User: The target is an HPr family phosphocarrier protein from Metabacillus: MIKKQFKMKPNTGIARLSAMLVIVSSRFSSKIELEYQGHKVNLKNSAQSLMELMDLKLYPGCQFLITVHGVDAYEALHTINVHIREAQAVKNSKKLVLLENVKLSL

The starting binder is a nanobody: EVQLVESGGGLVQAGESLRLSCAASGSISNELAMGWYRQPPGKQREGVAAILRSGSPFYAESVKGRFAISKANAKNTVYLQMNSLRPEDTAVYYCKVHLRGGGYWGQGTQVTVSS

Co-folded model of the target and the binder:
């Protein structure tokens, strides 16, 4: 069993993030769970997973935990990490300014 | 305030089809998703299908390939086409609109599939 905590960046769309997590999770055999504020969501239940994620009231700046258990757990968590990073990437010159501001505040 | 009204339920034979409709009365904007839950007799409510604002559909494994969710944005209406119905599909079907910070539920419509 492996786990990683993630931070929701500004301007991340909850619907897009939720859909990506459900789609990516479906590619692996491992049990994959998201935890936020004591609520646990199984990411392997397709439509139910999506709807439960929508109900979590995630907001920019919140942190959530992903726990993975199974034979492909490392590949699953790595793939999830890559997709979250890509989903939250900034794409233009405004992106560069925002990244610099984040570095300065760290 | 938004009210959701389901319609299209009824009694059918196994193998037949039904189409459920869920019409929203009132103003809906910036919804995250619309979807269908069902509550079989004596069981917990479970998710059946959802459609994102973008139009991307998601299905429970037990209904994939048999059910199709769609929406008519101009009518604020979501549909569930249910084909090849089985007795285990018997349930009260509820529509839900997901919003940031909450959502709205319909009153439910009964679907009964006899063998």
């Amino acid at each position: 069993m492996i786990k990683k905590q993630f931070k929701m960046k500004p301007n991340t769309g909850i619907a897009r993030l939720s859909a990506m997590l459900v789609i990516v999770s479906s590619r692996f055999s491992s049990k994959i769970e998201l935890e936020y504020q004591g609520h646990k969501v199984n990411l392997k239940n397709s439509a139910q997973s999506l709807m439960e994620l929508m109900d979590l009231k995630l907001y920019p700046g919140c942190q959530f935990l992903i726990t993975v258990h199974g034979v492909d757990a490392y590949e699953a968590l790595h793939t999830i990490n890559v997709h979250i990073r890509e989903a939250q990437a900034v794409k233009n010159s405004k992106k560069l300014v925002l990244l610099e501001n984040v570095k300065l505040s760290l | 305030e938004v009210q959701l009204v389901e319609s299209g339920g009824g009694l059918v034979q196994a193998g037949e089809s039904l189409r459920l409709s869920c019409a929203a009365s009132g103003s809906i904007s910036n919804e995250l998703a619309m979807g269908w839950y069902r509550q079989p007799p004596g069981k917990q409510r479970e998710g059946v299908a959802a459609i994102l604002r973008s139009g991307s559909p998601f299905y429970a494994e037990s209904v994939k390939g048999r059910f199709a969710i769609s929406k008519a944005n101009a009518k604020n209406t979501v549909y569930l086409q249910m084909n090849s119905l089985r007795p285990e599909d018997t349930a009260v079907y509820y529509c839900k609109v997901h919003l940031r910070g909450g959502g709205y539920w319909g009153q439910g419509t009964q679907v009964t599939v006899s063998s």

Where do they meet?

Advisor: The nanobody covers a mostly nonpolar helical surface, formed by the target's Ile14 to Ile23 and Ala47 to Asp55, with Ser46 on an adjoining loop. Numbering is sequential along each chain, not by an antibody scheme. All structures and outcomes here are computed, and none has been checked by experiment.

User: What does the first candidate, L52R in CDR2, do?

Advisor: Predicted binding is unchanged. Leu52 rests against the target's Leu50, whereas arginine reaches Ala19. Binder Leu32 also picks up Ala15, and the Tyr59 backbone hydrogen-bonds to Ser46. With no net benefit, the starting design remains the parent sequence.

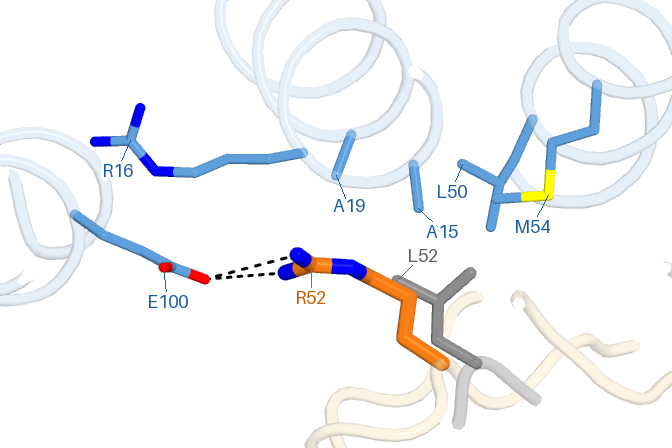
L52R, with the old side chain gray, the new one orange, and target residues including Ala19 and Leu50 blue. These views use one predicted model apiece and draw its polar contacts as dashes; the text follows the consensus of the predictions, so the two can differ.

User: And L52F?

Advisor: That is a large predicted loss. No reliable pose emerges, so any explanation is tentative: a rigid ring may not fit where leucine meets the target's Leu50.

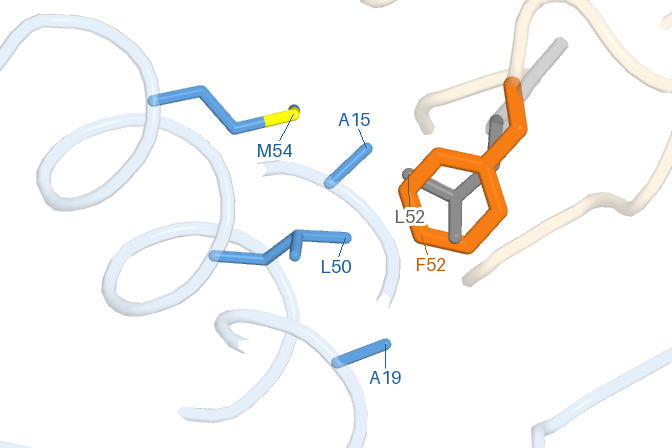
L52F beside target Ala15, Ala19, Leu50 and Met54.

User: What about S56L, in the same loop?

Advisor: It is predicted to improve binding. Ser56 has no lasting contact, while leucine grazes the target's Ile23. Extra nonpolar surface may help, though so light a touch is only a partial explanation. This candidate becomes the parent sequence.

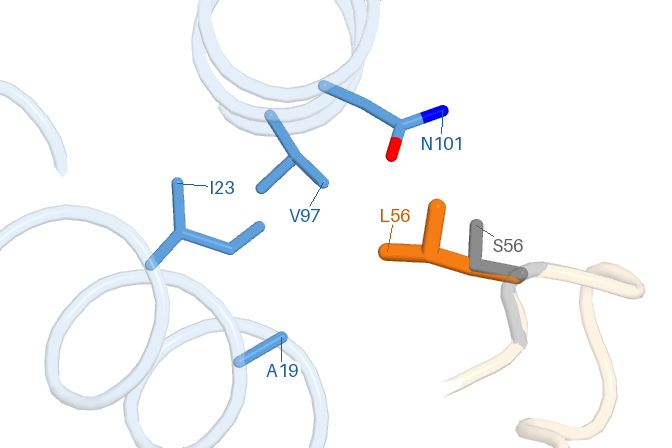
S56L near target Ala19 and Ile23.

User: How does G35L in CDR1 fare?

Advisor: The modelled interaction gets much weaker. Gly35 only skims the target's Met51. Leucine presses against it, but binder Ala50 and His98 lose that methionine, and His98 loses its hydrogen bond to Asp55. The added bulk probably fills space Met51 needs.

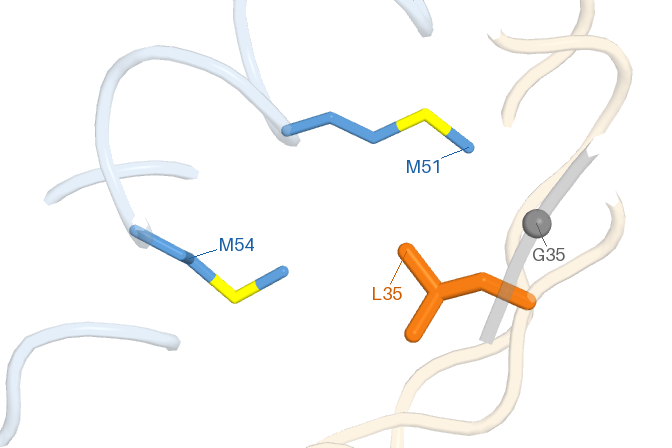
G35L with target Met51 and Met54.

User: And A33W, also in CDR1?

Advisor: Predicted binding stays about level. Alanine brushes the target's Met54, while tryptophan lies against both Met51 and Met54. The same Ala50 and His98 contacts vanish as with G35L, so the ring's own packing may compensate. The parent sequence stays.

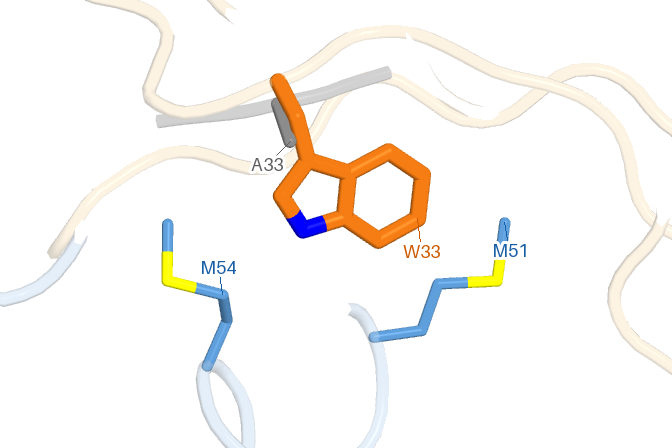
A33W with target Met51 and Met54.

User: What happens with F58L in CDR2?

Advisor: It is predicted to impair binding severely. Phe58 spans the target's Ala19, Val22, Ile23, Ala47 and Leu50, bridging two helices. Leucine keeps only Ala47 and Leu50, apparently too small to cover this hydrophobic patch.

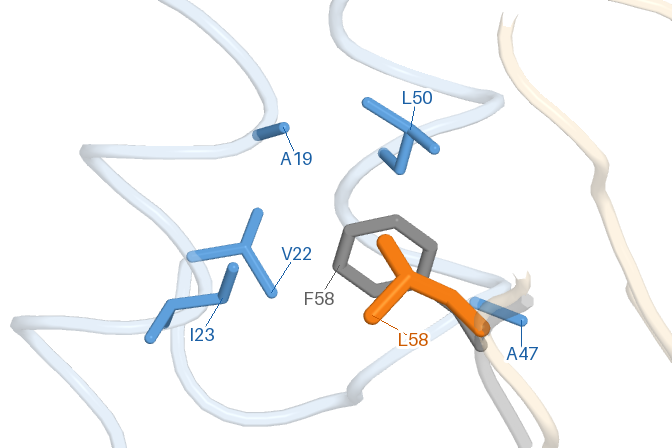
F58L among target Ala19, Val22, Ile23, Ala47 and Leu50.

User: What of R100K in CDR3?

Advisor: There is no real predicted change. In the current parent sequence, Arg100 only grazes the target's Ile14, and lysine holds no persistent contact. Both are positively charged, and little seems to depend on which is present.

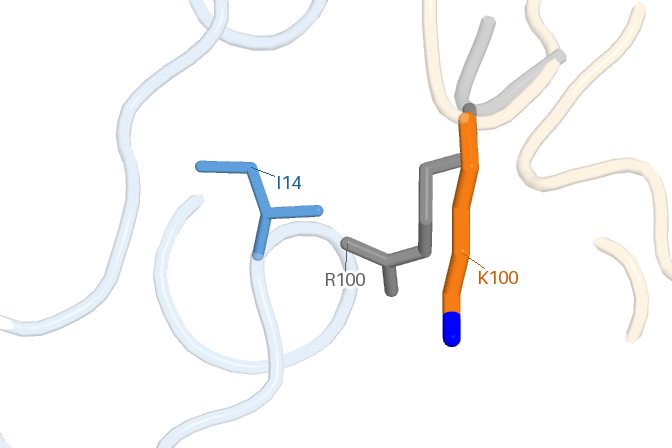
R100K near target Ile14.

User: And L99G, next door?

Advisor: The modelled interaction gets stronger. Neither residue makes a stable contact with the target, so contacts do not explain this. Glycine might let CDR3 settle differently, but that is conjecture. The parent sequence now carries S56L and L99G.

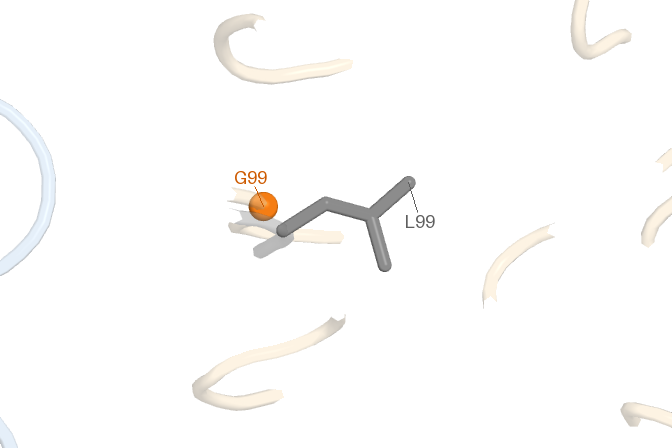
L99G, with no target residue close enough to draw.

User: What does Y59F in CDR2 do?

Advisor: Predicted binding is essentially the same. Position 59 hydrogen-bonds to the target's Ser46 through its backbone, so removing the side-chain hydroxyl leaves that bond intact.

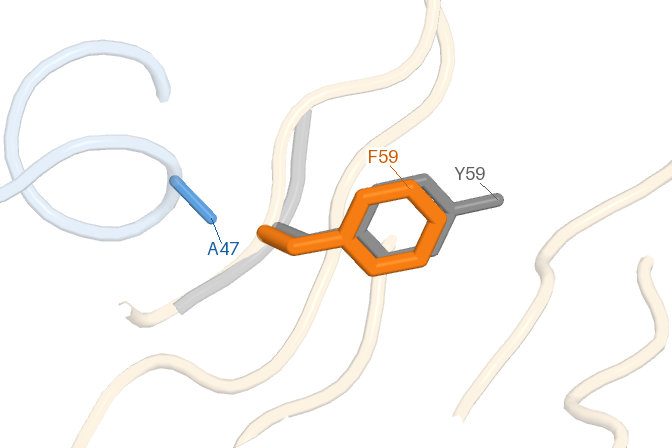
Y59F near target Ala47.

User: How about L52I?

Advisor: It brings neither a predicted gain nor a loss. Isoleucine keeps the target's Leu50 and adds Ala15. Binder Ala50, Lys96 and His98 also gain packing against Ala47, Met51 and Asp55, respectively. Extra contacts need not add up to an advantage, and Leu52 stays.

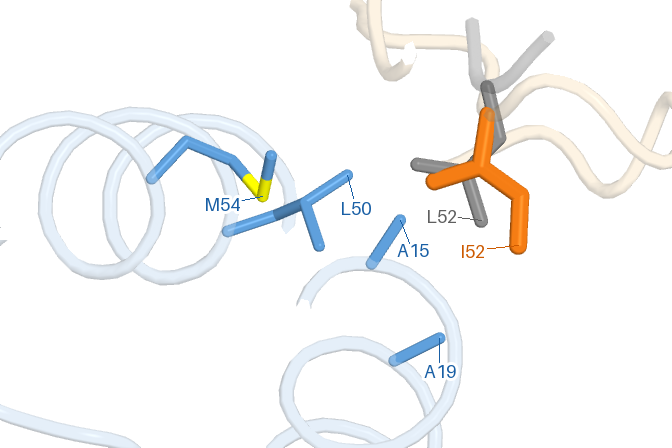
L52I beside target Ala15, Ala19, Leu50 and Met54.

User: And G35S?

Advisor: Predicted binding is reduced, though less than with leucine. Serine sits more firmly against the target's Met51 than glycine does, and binder Tyr59 gains a backbone-to-backbone hydrogen bond with Ala47. Even a small side chain seems to crowd the methionine.

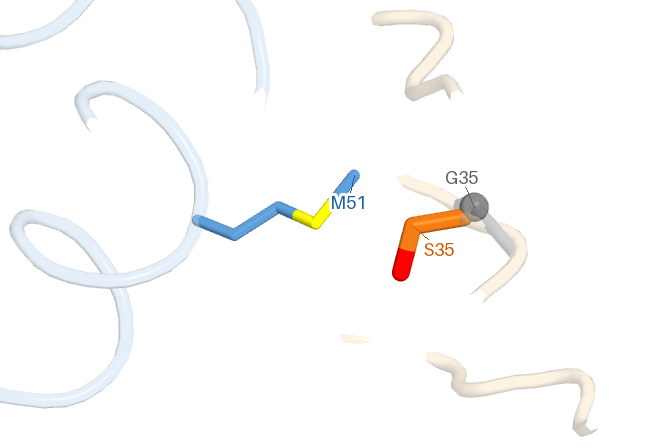
G35S beside target Met51.

User: What comes of A50M in CDR2?

Advisor: A large predicted loss. Ala50 touches the target's Met51, and methionine extends to Leu50 as well. However, binder His98 loses both its Met51 packing and its hydrogen bond to Asp55. The longer side chain probably disturbs a close fit.

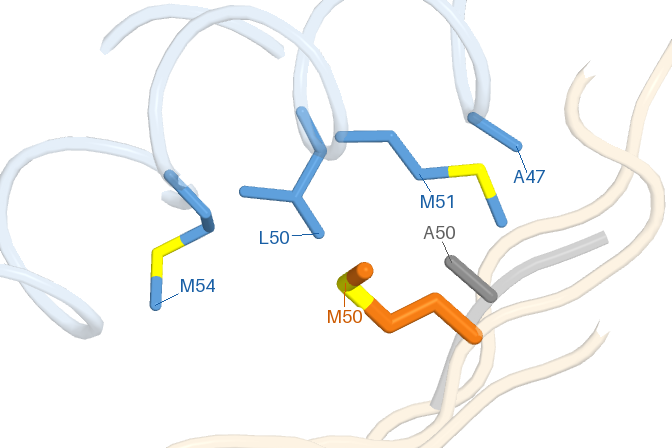
A50M among target Ala47, Leu50, Met51 and Met54.

User: How does F58W compare?

Advisor: Predicted binding falls sharply. The candidate has no dependable pose, so its contacts cannot be read. Tryptophan's double ring may be too large for the patch phenylalanine covers.

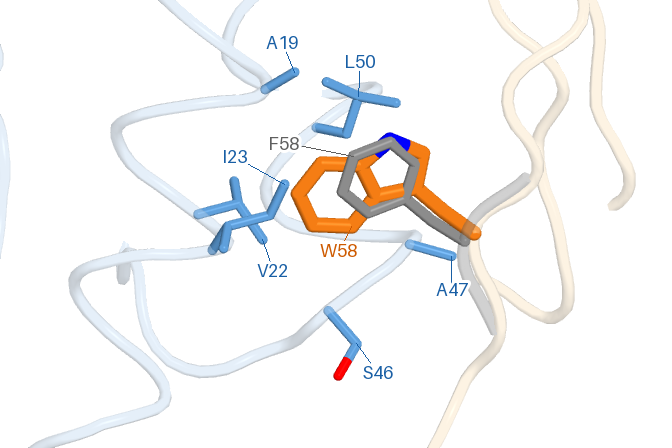
F58W laid onto the parent sequence's pose, near target Ala19, Val22, Ile23, Ala47 and Leu50.

User: And L52W?

Advisor: It is predicted to impair binding greatly. Tryptophan gives up the target's Leu50 for Ala15, Arg16, Ala19 and Leu96, while binder Ala50 gains Ala47 and Lys96 gains Met51. Arginine also lost Leu50 without penalty, so the likelier problem, as with phenylalanine, is a bulky, rigid ring.

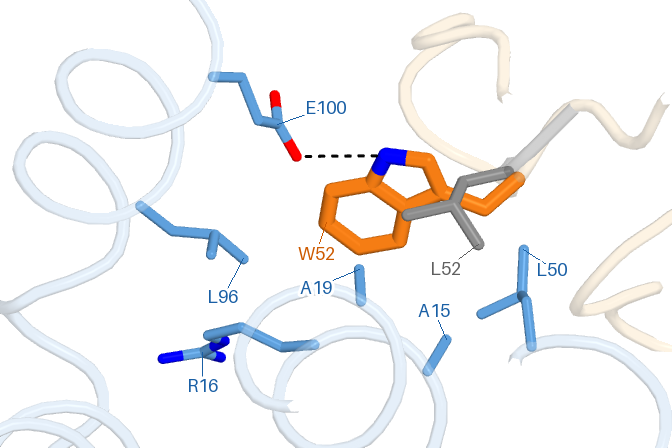
L52W with target Ala15, Arg16, Ala19, Leu50 and Leu96.

User: What about F58R?

Advisor: The modelled interaction becomes far weaker. Of phenylalanine's partners on the target, arginine keeps only Ala47, though binder Lys96 gains Met51. A flexible, charged side chain is probably a poor match for this nonpolar patch.

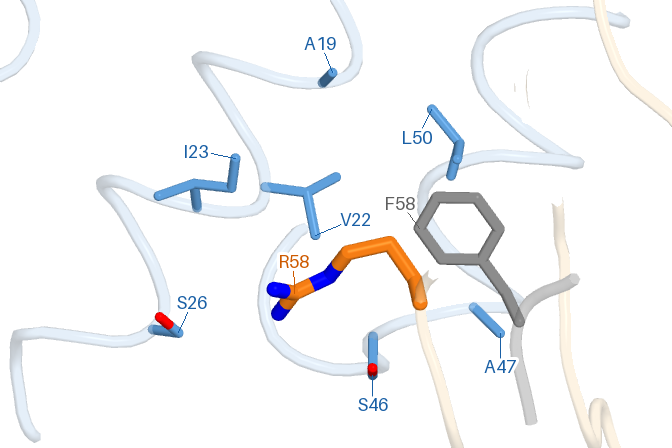
F58R near target Ala19, Val22, Ile23, Ala47 and Leu50.

User: What does L56Y do?

Advisor: Predicted binding holds steady. Leu56 now lightly touches the target's Ala19 and Ile23, whereas tyrosine settles against Ile23 and Val102. The position seems to accept either large side chain, and leucine is retained.

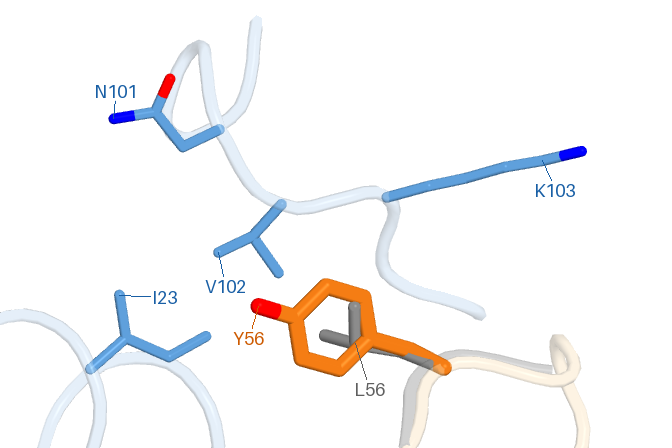
L56Y near target Ile23 and Val102.

User: And Y59L?

Advisor: Predicted binding is unchanged here too. The backbone hydrogen bond to the target's Ser46 survives, suggesting that the aromatic ring is as dispensable as its hydroxyl.

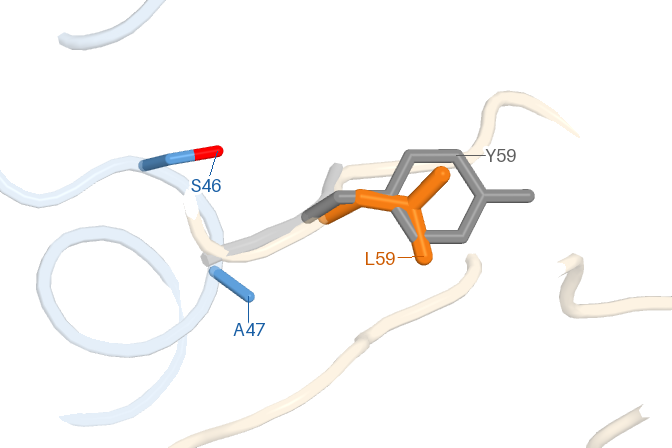
Y59L near target Ser46 and Ala47.

User: How does A33V fare?

Advisor: It gives a predicted gain. Where alanine just brushes the target's Met54, valine nestles against Leu50 and Met54. Binder Leu52 gains Ala19, and His98 gains a hydrogen bond to the Met51 backbone. Valine seems to fill a gap without displacing its neighbors as tryptophan did. It joins the parent sequence.

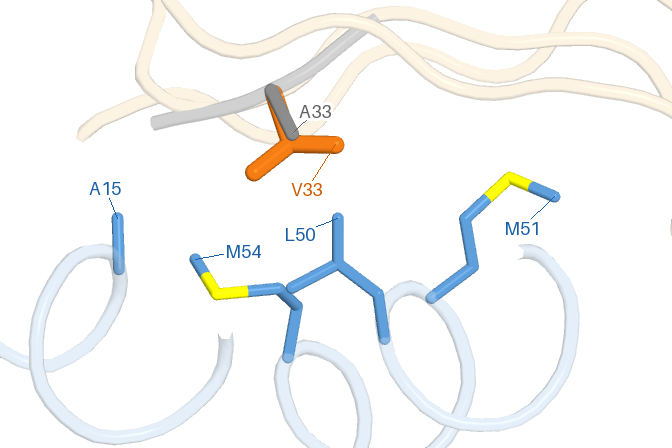
A33V among target Ala15, Leu50, Met51 and Met54.

User: What happens with F58Y?

Advisor: Predicted binding is greatly reduced. Tyrosine touches the same target residues as phenylalanine, so the contacts alone do not explain it. Its hydroxyl may be crowded, or buried in nonpolar surroundings without a hydrogen-bond partner. Phe58 stays.

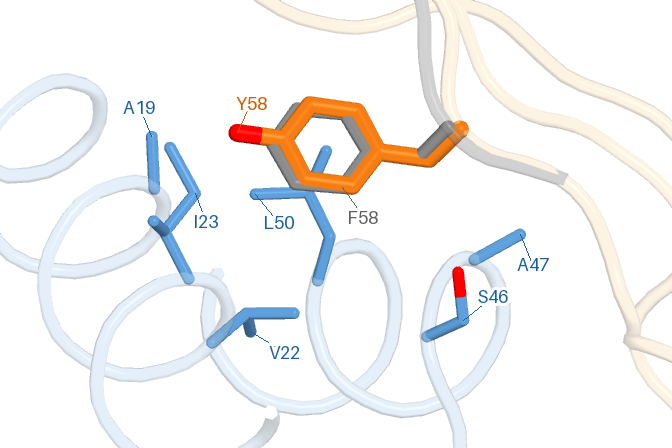
F58Y among target Ala19, Val22, Ile23, Ala47 and Leu50.

User: Which design comes out best overall?

Advisor: The one carrying A33V, S56L and L99G, a large predicted gain over the start, with a confidently modelled interface.

Its sequence is: EVQLVESGGGLVQAGESLRLSCAASGSISNELVMGWYRQPPGKQREGVAAILRSGLPFYAESVKGRFAISKANAKNTVYLQMNSLRPEDTAVYYCKVHGRGGGYWGQGTQVTVSS

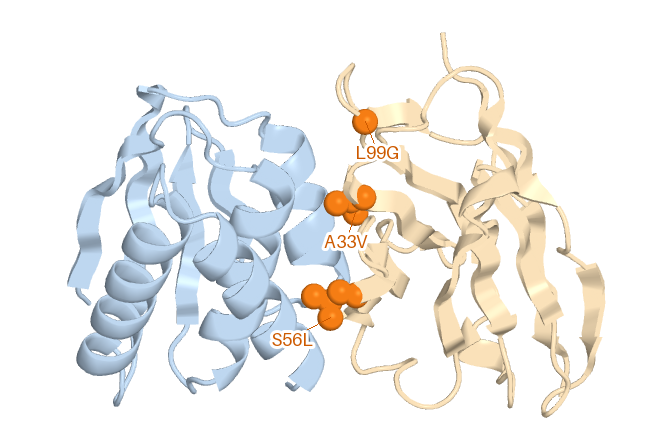
The final complex, with the target pale blue, the binder pale orange and the changed side chains as orange spheres.

User: So what does this target want from a binder?

Advisor: The predictions favor a closely fitted hydrophobic core. Binder Phe58 covers the target's Ala19, Val22, Ile23, Ala47 and Leu50, and every replacement tried, whether smaller, larger or more polar, is a large predicted loss. The target's Met51, flanked by binder Tyr37, Ala50 and His98, appears to need room, which favors glycine at binder position 35 and alanine at 50. Compact, nonpolar Val33 suits the target's Leu50 and Met54. Binder position 52 accepts leucine, isoleucine or arginine, and 56 takes leucine or tyrosine. Glycine is favored over leucine at 99, for no clear reason.

Polar contacts surround this core. Binder Lys96 forms a salt bridge with the target's Asp55, His98 hydrogen-bonds to Asp55 and the Met51 backbone, and Ser54 to Glu100, though no edit tests these binder residues directly. The backbones of binder Gly47 and Tyr59 bond to Gln48 and Ser46, and the side chains at 59 and 100 seem to matter little.

The predictions argue against replacing Phe58, putting an aromatic ring at 52, or adding bulk at 35 or 50, even when that creates new contacts.